The target is the Activator of Hsp90 ATPase homologue 1/2-like C-terminal domain-containing protein from Bacteroidota.

Target sequence: MYQSNSRTLPLNPKTKKSNVFKTPIIMSDNKQFDHSKFTVKSIVDTKIPDVYELWTTPAGLEKWFLRKAEFVKPDGTFRKSNEHIEEGDTYRWLWHGYPDKVVEHGKILKLNGKNELKFTFGKAGTVTVKIGIEENTTIITLTQEDIPPVEESVINYHVECKTGWTFYLANLNSFVQGGVDLRNKNQKLNLE

Starting minibinder sequence: MSEQLMQRFEAAMRAGPAAMDFFMKEVAEDGVDEDDPDEVEFAEAMKRRDYDAMMRVVQRHMQ

Predicted structure:
């Protein structure tokens, strides 16, 4: 059965209660999206080793991304603020704009010491960060994958995480260029 | 105070900012039991983003 008119809203707009949240969008035949995965690319206008350090030390992550970046070694001891993280570390991340009880947990899965790391991102799948050069410019390529479907997680992690990473990568580039910190530090505001 | 509401709140705190924001939007849309003073207090604290006040309401029920 064909729906040939793309301007037509779903027939269920007349249903008044929460049905709007449950009505599927009628999709055209022309597009198919892999909602389990996304990639974000961003300029970060500094040298690869500087970008790698900003991703792989607690102090580095706190400059552009996290309020507090706690990492614990497999033996149960904490990483020091300027110590490089390693494969097998677990993390507890606190965020600007949220209290200490709102936390993200995960594990460092892989890193190569120079330009690549991979980690779990709570319940939202896994993230791989690659730092390279394209057209004489330092580029981060961030891929998040194994994102659970909204039917299982209820939260649209594809949209939420892609939006968040896009913002934080822009803040990273602002930081490396001597710009202002764009993060919201007021717990009473939610701008996302 | 509904045990389901308290469990969802604590789960959201452990699952990070996206889960917490979703929880708060869902409760704002669905509402609370307005005949339950604890749920009303919780919802008012949530409107202010007063996480300590929200937690104090929940903690009264964890005996």
């Amino acid at each position: 059965m064909y729906q040939s008119n793309s301007r037509t809203l779903p027939l269920n707009p007349k249903t008044k209660k929460s049905n709007v949240f449950k009505t599927p969008i009628i999709m055209s035949d022309n597009k198919q999206f892999d909602h389990s995965k996304f990639t974000v690319k961003s300029i970060v206008d500094t040298k690869i080793p500087d970008v790698y350090e900003l991703w792989t030390t607690p102090a580095g992550l706190e400059k552009w991304f996290l309020r507090k970046a706690e990492f614990v070694k497999p033996d149960g001891t904490f990483r020091k603020s300027n110590e490089h993280i390693e494969e097998g570390d677990t993390y507890r991340w606190l965020w600007h704009g949220y209290p200490d009880k709102v936390v993200e947990h995960g594990k460092i899965l892989k890193l190569n010491g120079k330009n690549e790391l991979k980690f779990t991102f709570g319940k939202a799948g896994t993230v791989t960060v690659k730092i390279g050069i394209e057209e004489n410019t330092t580029i981060i390529t961030l891929t998040q994958e194994d994102i659970p479907p909204v039917e299982e997680s209820v939260i649209n992690y594809h949209v939420e995480c892609k939006t968040g990473w896009t913002f934080y990568l822009a803040n990273l580039n602002s930081f490396v260029q001597g710009g202002v910190d764009l993060r919201n530090k007021n717990q009473k505001l939610n701008l996302e | 105070m509904s045990e389901q509401l308290m469990q969802r709140f604590e789960a959201a705190m452990r699952a990070g900012p996206a889960a917490m924001d979703f929880f708060m939007k869902e409760v704002a849309e669905d509402g609370v039991d307005e005949d339950d003073p604890d749920e009303v207090e919780f919802a008012e604290a949530m409107k202010r983003r007063d996480y300590d006040a929200m937690m104090r309401v929940v903690q009264r029920h964890m005996q």

Every structure here is predicted, and every outcome comes from scoring those modelled interfaces rather than from measurement.

## Design 1: R14L, R49N

With R14L and R49N, the design scores about level with the starting binder, which remains the baseline. In binder helix 1, R14 only grazes target V103 and H105, whereas L14 packs against a largely hydrophobic patch including target F121, A124, Y157 and C161. Binder loop residue 49 trades packing on target K188, L189 and N190 for a hydrogen bond to the Q187 backbone. The pose also changes, so new contacts may simply offset old ones.

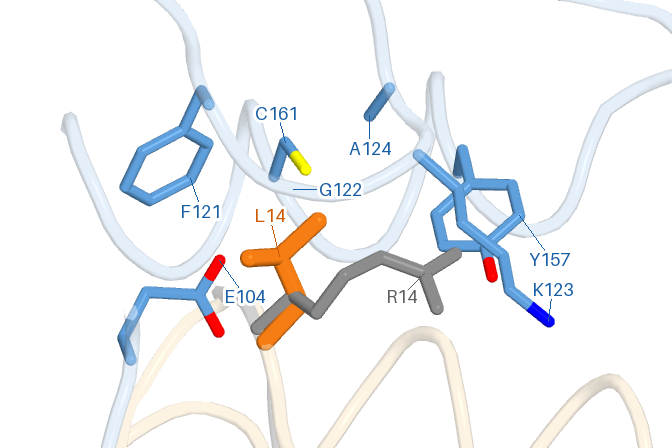
R14L near target F121, Y157 and C161, with the old binder laid onto the new pose (old side chain gray, new orange, target residues blue). In every panel, a dashed line is a polar contact in that particular model; some don't hold up in repeat predictions, and the text doesn't count them.

## Design 2: R14E, E29R

R14E with E29R scores below the baseline. Both reverse a charge, one at the lightly touching R14 and one at E29 in helix 2, which has no steady target contact. The variant cannot be placed confidently, and the old contacts do not explain the drop.

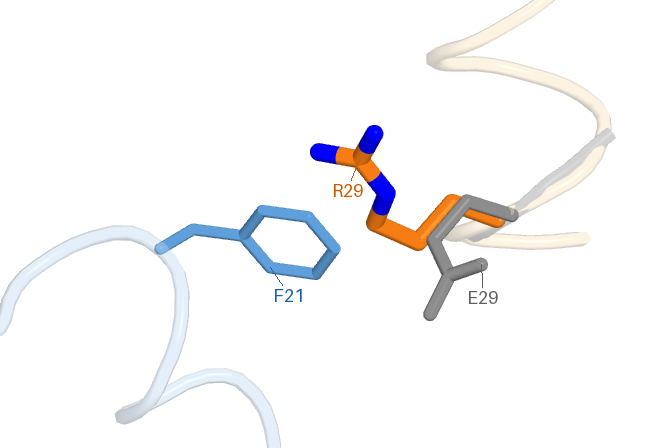
E29R and target F21, with the variant overlaid on the baseline pose.

## Design 3: M13Y, R49N

Pairing M13Y with R49N puts the score below the baseline. Binder M13, in helix 1, rests on target K101 and forms a backbone-to-backbone hydrogen bond with V103. No reliable pose emerges, but a rigid ring might disturb that pairing, while the shorter N49 may give up loop packing.

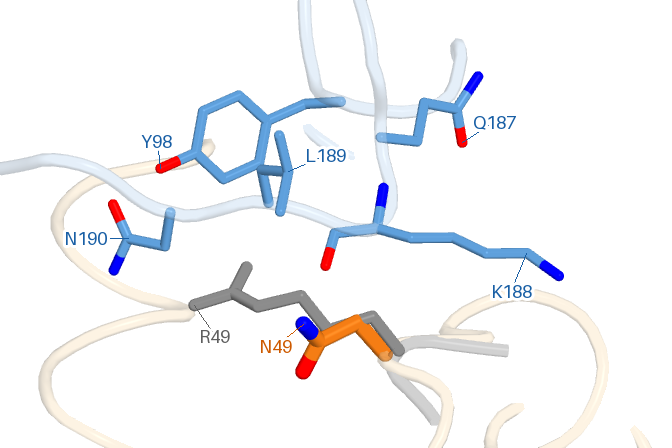
R49N beside target Q187 through N190, superimposed on the baseline pose.

## Design 4: R14L, P17W

The design carrying R14L and P17W scores below the baseline. Binder P17, in helix 2, nestles against target W95, Y98 and V102, where tryptophan is plausibly too large. The variant's placement is uncertain, so L14 may not reach the patch it finds in design 1.

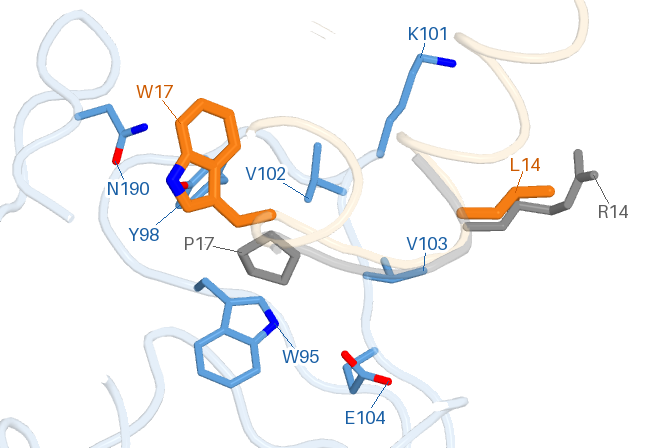
P17W and R14L on the baseline pose, with target W95, Y98, V102 and V103.

## Design 5: R49N, M55L

R49N and M55L together score below the baseline. Binder M55, in helix 4, lies against target K101, and branched leucine may follow the lysine's hydrocarbon stem less well than flexible methionine. There is no dependable pose, and losing R49's loop packing could also contribute.

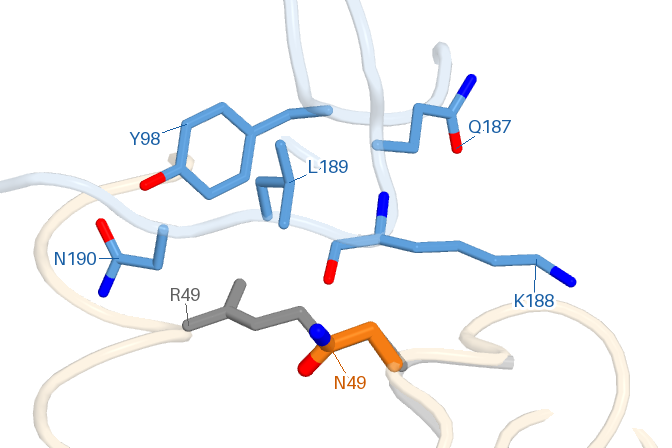
R49N overlaid on the baseline pose near target Y98 and Q187 through N190.

## Design 6: A15N, D21N, E29R

A15N, D21N and E29R lift the score above the baseline, and all three carry forward. In helix 1, A15 only brushes target V103 and E104, while the longer N15 reaches target K123. In helix 2, N21 keeps the hydrogen bond to target Y98, and its packing shifts from Y98 to E192. Removing a negative charge near that glutamate may help, although no edit is isolated. Binder position 29 still makes no steady contact.

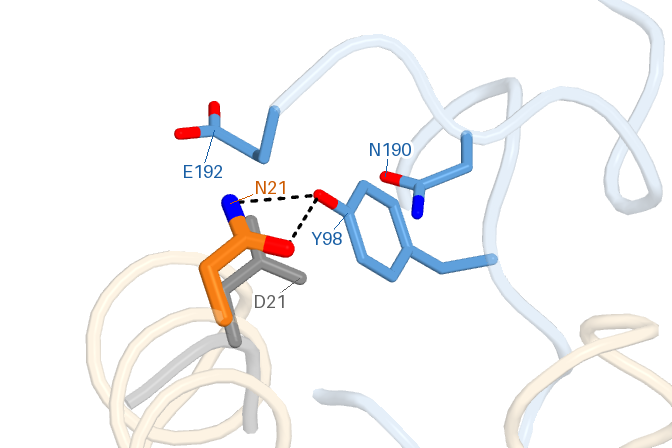
D21N with target Y98, N190 and E192.

## Design 7: A19I, M20R

With A19I and M20R, the score falls far below the new baseline. In helix 2, A19 just touches target I155 and M20 packs against target V102. The variant has no trustworthy pose. Arginine may bring charge into a hydrophobic contact, or isoleucine may crowd the helix face.

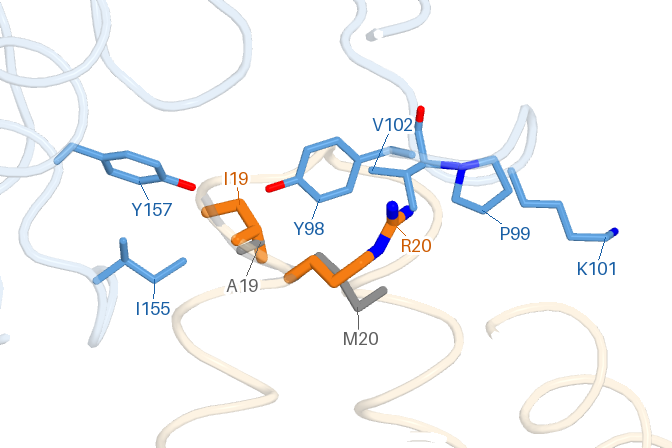
M20R and A19I on the baseline pose, near target V102, I155 and Y157.

## Design 8: A18K, R49N

A18K plus R49N scores far below the baseline. Binder A18, in helix 2, sits against target Y157, where a long, charged lysine may not fit. Baseline R49 now hydrogen-bonds to the backbone of target Q187 and L189, and asparagine may not reach both. Neither idea can be checked without a reliable pose.

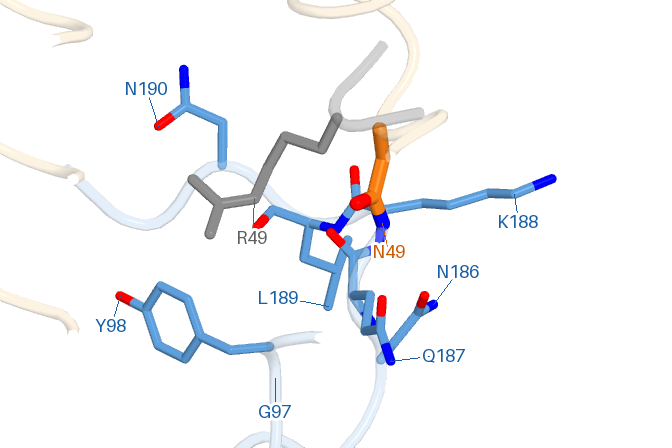
R49N superimposed on the baseline pose beside target N186 through N190.

## Design 9: G16N, M20V, Y51L

The combination of G16N, M20V and Y51L scores far below the baseline. Binder loop residue G16 pairs its backbone with target V103, M20 covers target V102, and Y51 in helix 4 lies on target P99. The prediction settles on no clear pose. A side chain at 16 could strain the pairing, while the other edits shrink side chains used for packing.

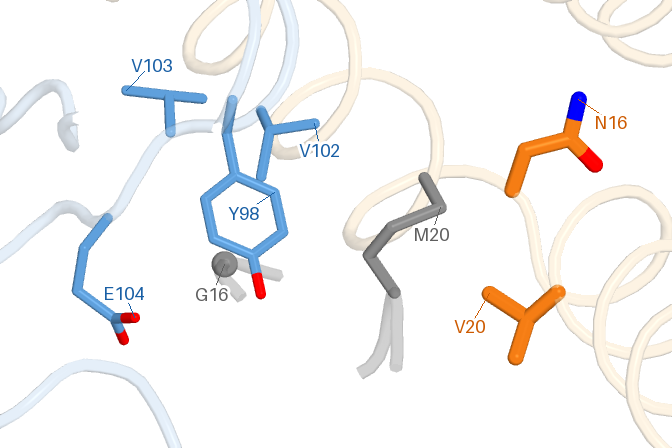
M20V and G16N on the baseline pose, with target Y98, V102, V103 and E104.

## Design 10: G16V, N21Y

G16V and N21Y send the score far below the baseline. Branched valine may prevent the close backbone approach that glycine makes to target V103, and tyrosine may be too bulky for N21's place by target Y98 and E192. With the pose unresolved, either could be responsible.

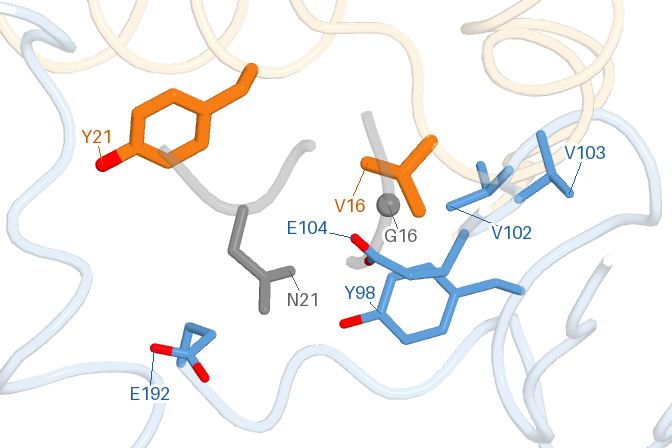
G16V and N21Y overlaid on the baseline pose near target Y98, V103 and E192.

## Design 11: M20V, Y51Q

This design, with M20V and Y51Q, scores below the baseline. Valine shortens the reach toward target V102, and glutamine removes the aromatic face lying on target P99. Lost hydrophobic packing is a reasonable guess, though the variant's placement is unreliable.

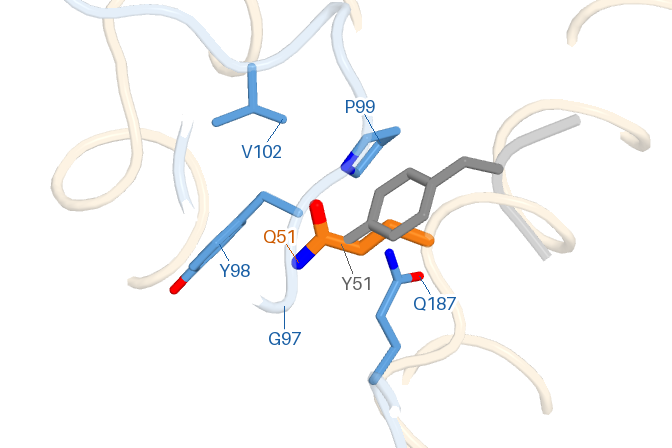
Y51Q with target Y98, P99 and V102.

## Design 12: R14P, M55I

R14P with M55I scores far below the baseline. Binder R14 only skims target K101, V103 and H105, but proline could distort helix 1 beside the backbone bonds to V103. Isoleucine may also fit target K101 less well than M55 does. No convincing pose is available to separate these effects.

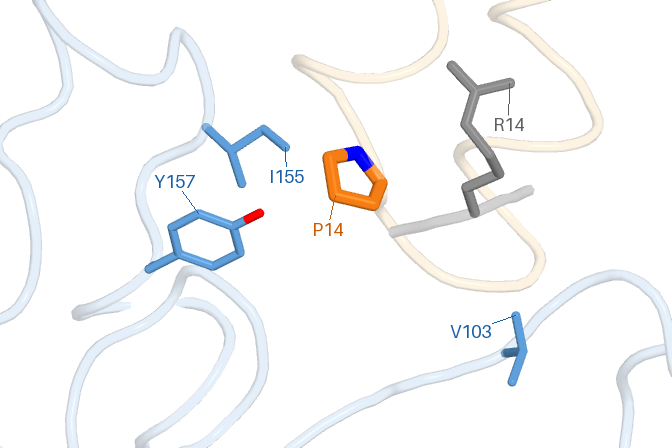
R14P on the baseline pose, with target V103, I155 and Y157.

## Design 13: P17E, R49Y

After P17E and R49Y, the score lands far below the baseline. Glutamate would put a charge against hydrophobic target W95, Y98 and V102, and tyrosine lacks arginine's multiple donors for the backbone of target Q187 and L189. Both explanations are inferences, since the variant is not confidently placed.

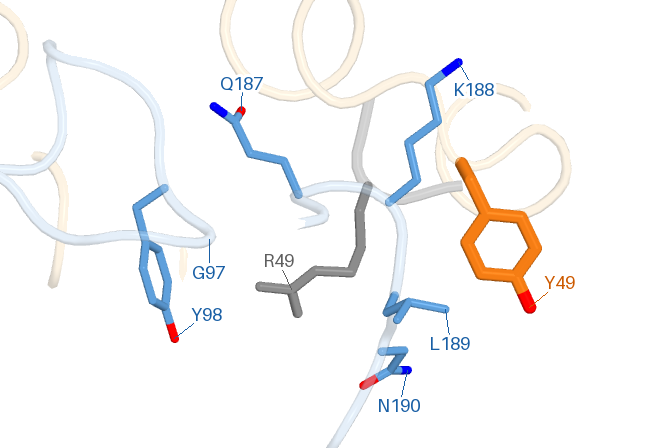
R49Y superimposed on the baseline pose beside target Q187 through N190.

## Design 14: M20L, F22M

M20L and F22M score far above the baseline, and both are kept. In helix 2, L20 retains the contact with target V102 and adds Y98. Where F22 packs against target V154 and I155, flexible M22 lies along I155, N156, Y157 and E160. Elsewhere, binder M13, A19 and K25 gain packing on target V102, Y157 and I155, respectively. The helix seems to seat more closely, though neither edit can be credited alone.

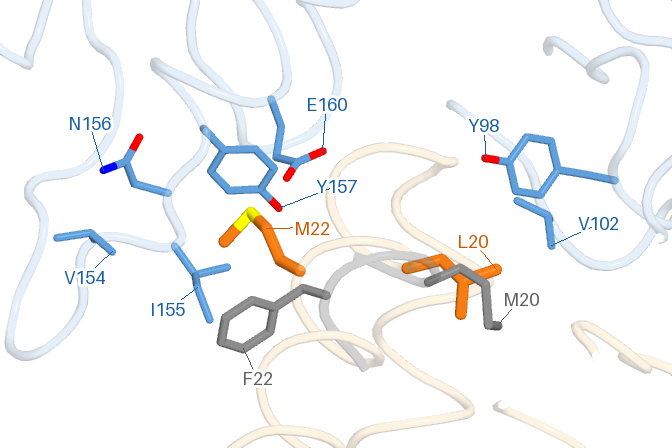
F22M and M20L with target Y98, V102, I155, Y157 and E160.

## Design 15: E26Q, Q59E

Adding E26Q and Q59E gives a score above the baseline, and this design replaces it. In helix 4, Q59 hardly reaches target K101, whereas E59 forms a salt bridge with it. Position 26 in helix 2 stays peripheral, moving from target I155 toward E152 and S153. The salt bridge is a plausible source of the gain, but removing a charge near target E152 may also help.

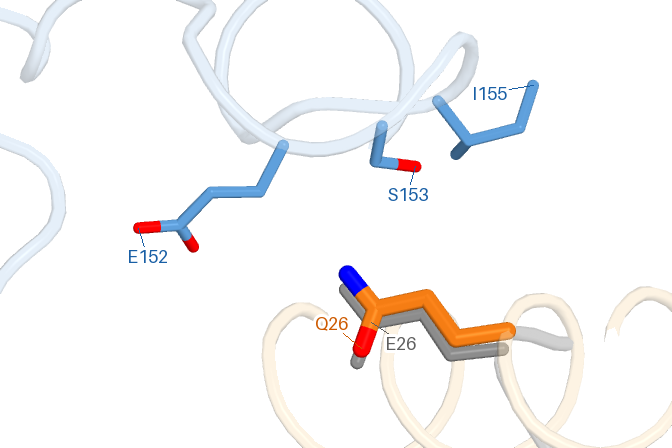
E26Q with target E152, S153 and I155.

## Design 16: E10R, N21Q, R29E

E10R, N21Q and R29E leave the score far below the baseline. Baseline N21 now hydrogen-bonds to target E160 and E192, while the longer Q21 bonds to Y98 instead, and binder M22 loses its packing on target E160. Position 10 in helix 1 loses a faint contact with target K101, as does position 29 with target E152 and S153. Both reversals bring like charges near each other, which may compound the lost bonds.

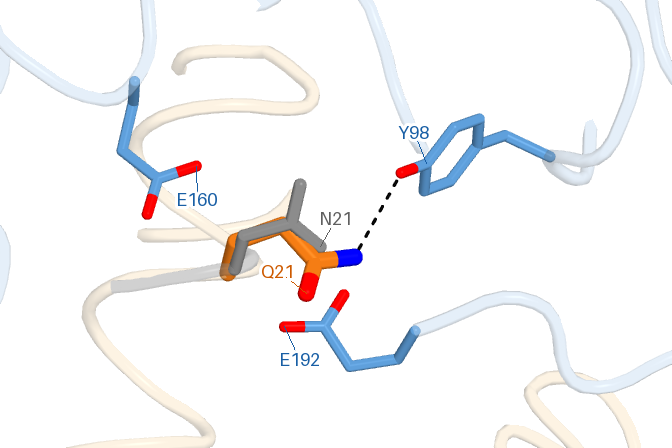
N21Q with target Y98, E160 and E192.

## Final design

Design 15 is the best overall and scores far above the start, with a confidently predicted interface. It carries A15N, M20L, D21N, F22M, E26Q, E29R and Q59E.

Final sequence: MSEQLMQRFEAAMRNGPAALNMFMKQVARDGVDEDDPDEVEFAEAMKRRDYDAMMRVVERHMQ

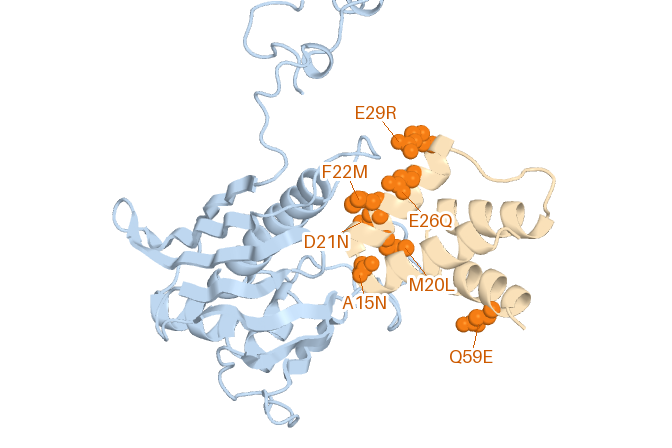
The final complex, with the target pale blue, the binder pale orange and side chains that differ from the start as orange spheres.

The predictions favor a binder that pairs with the backbone of target V103 through M13 and G16, then lays compact P17, A18 and A19 against target W95, Y98, V102 and Y157. Medium-sized hydrophobic L20 and M22 extend this surface over target Y98, V102 and the I155 to E160 region. From helix 4, aromatic Y51 and flexible M55 cover target Y98, P99 and K101.

Around that core, the models favor complementary polar side chains. Neutral binder N21 hydrogen-bonds to target E160 and E192, while binder K25, R49 and E59 form salt bridges with target E160, E192 and K101, respectively.

The predictions argue against replacing G16, adding bulk or charge at binder positions 17 to 19, placing valine or arginine at 20, enlarging N21, putting proline at 14, or replacing M13, Y51 or M55. Because every design combines edits, each of these positional preferences remains an inference.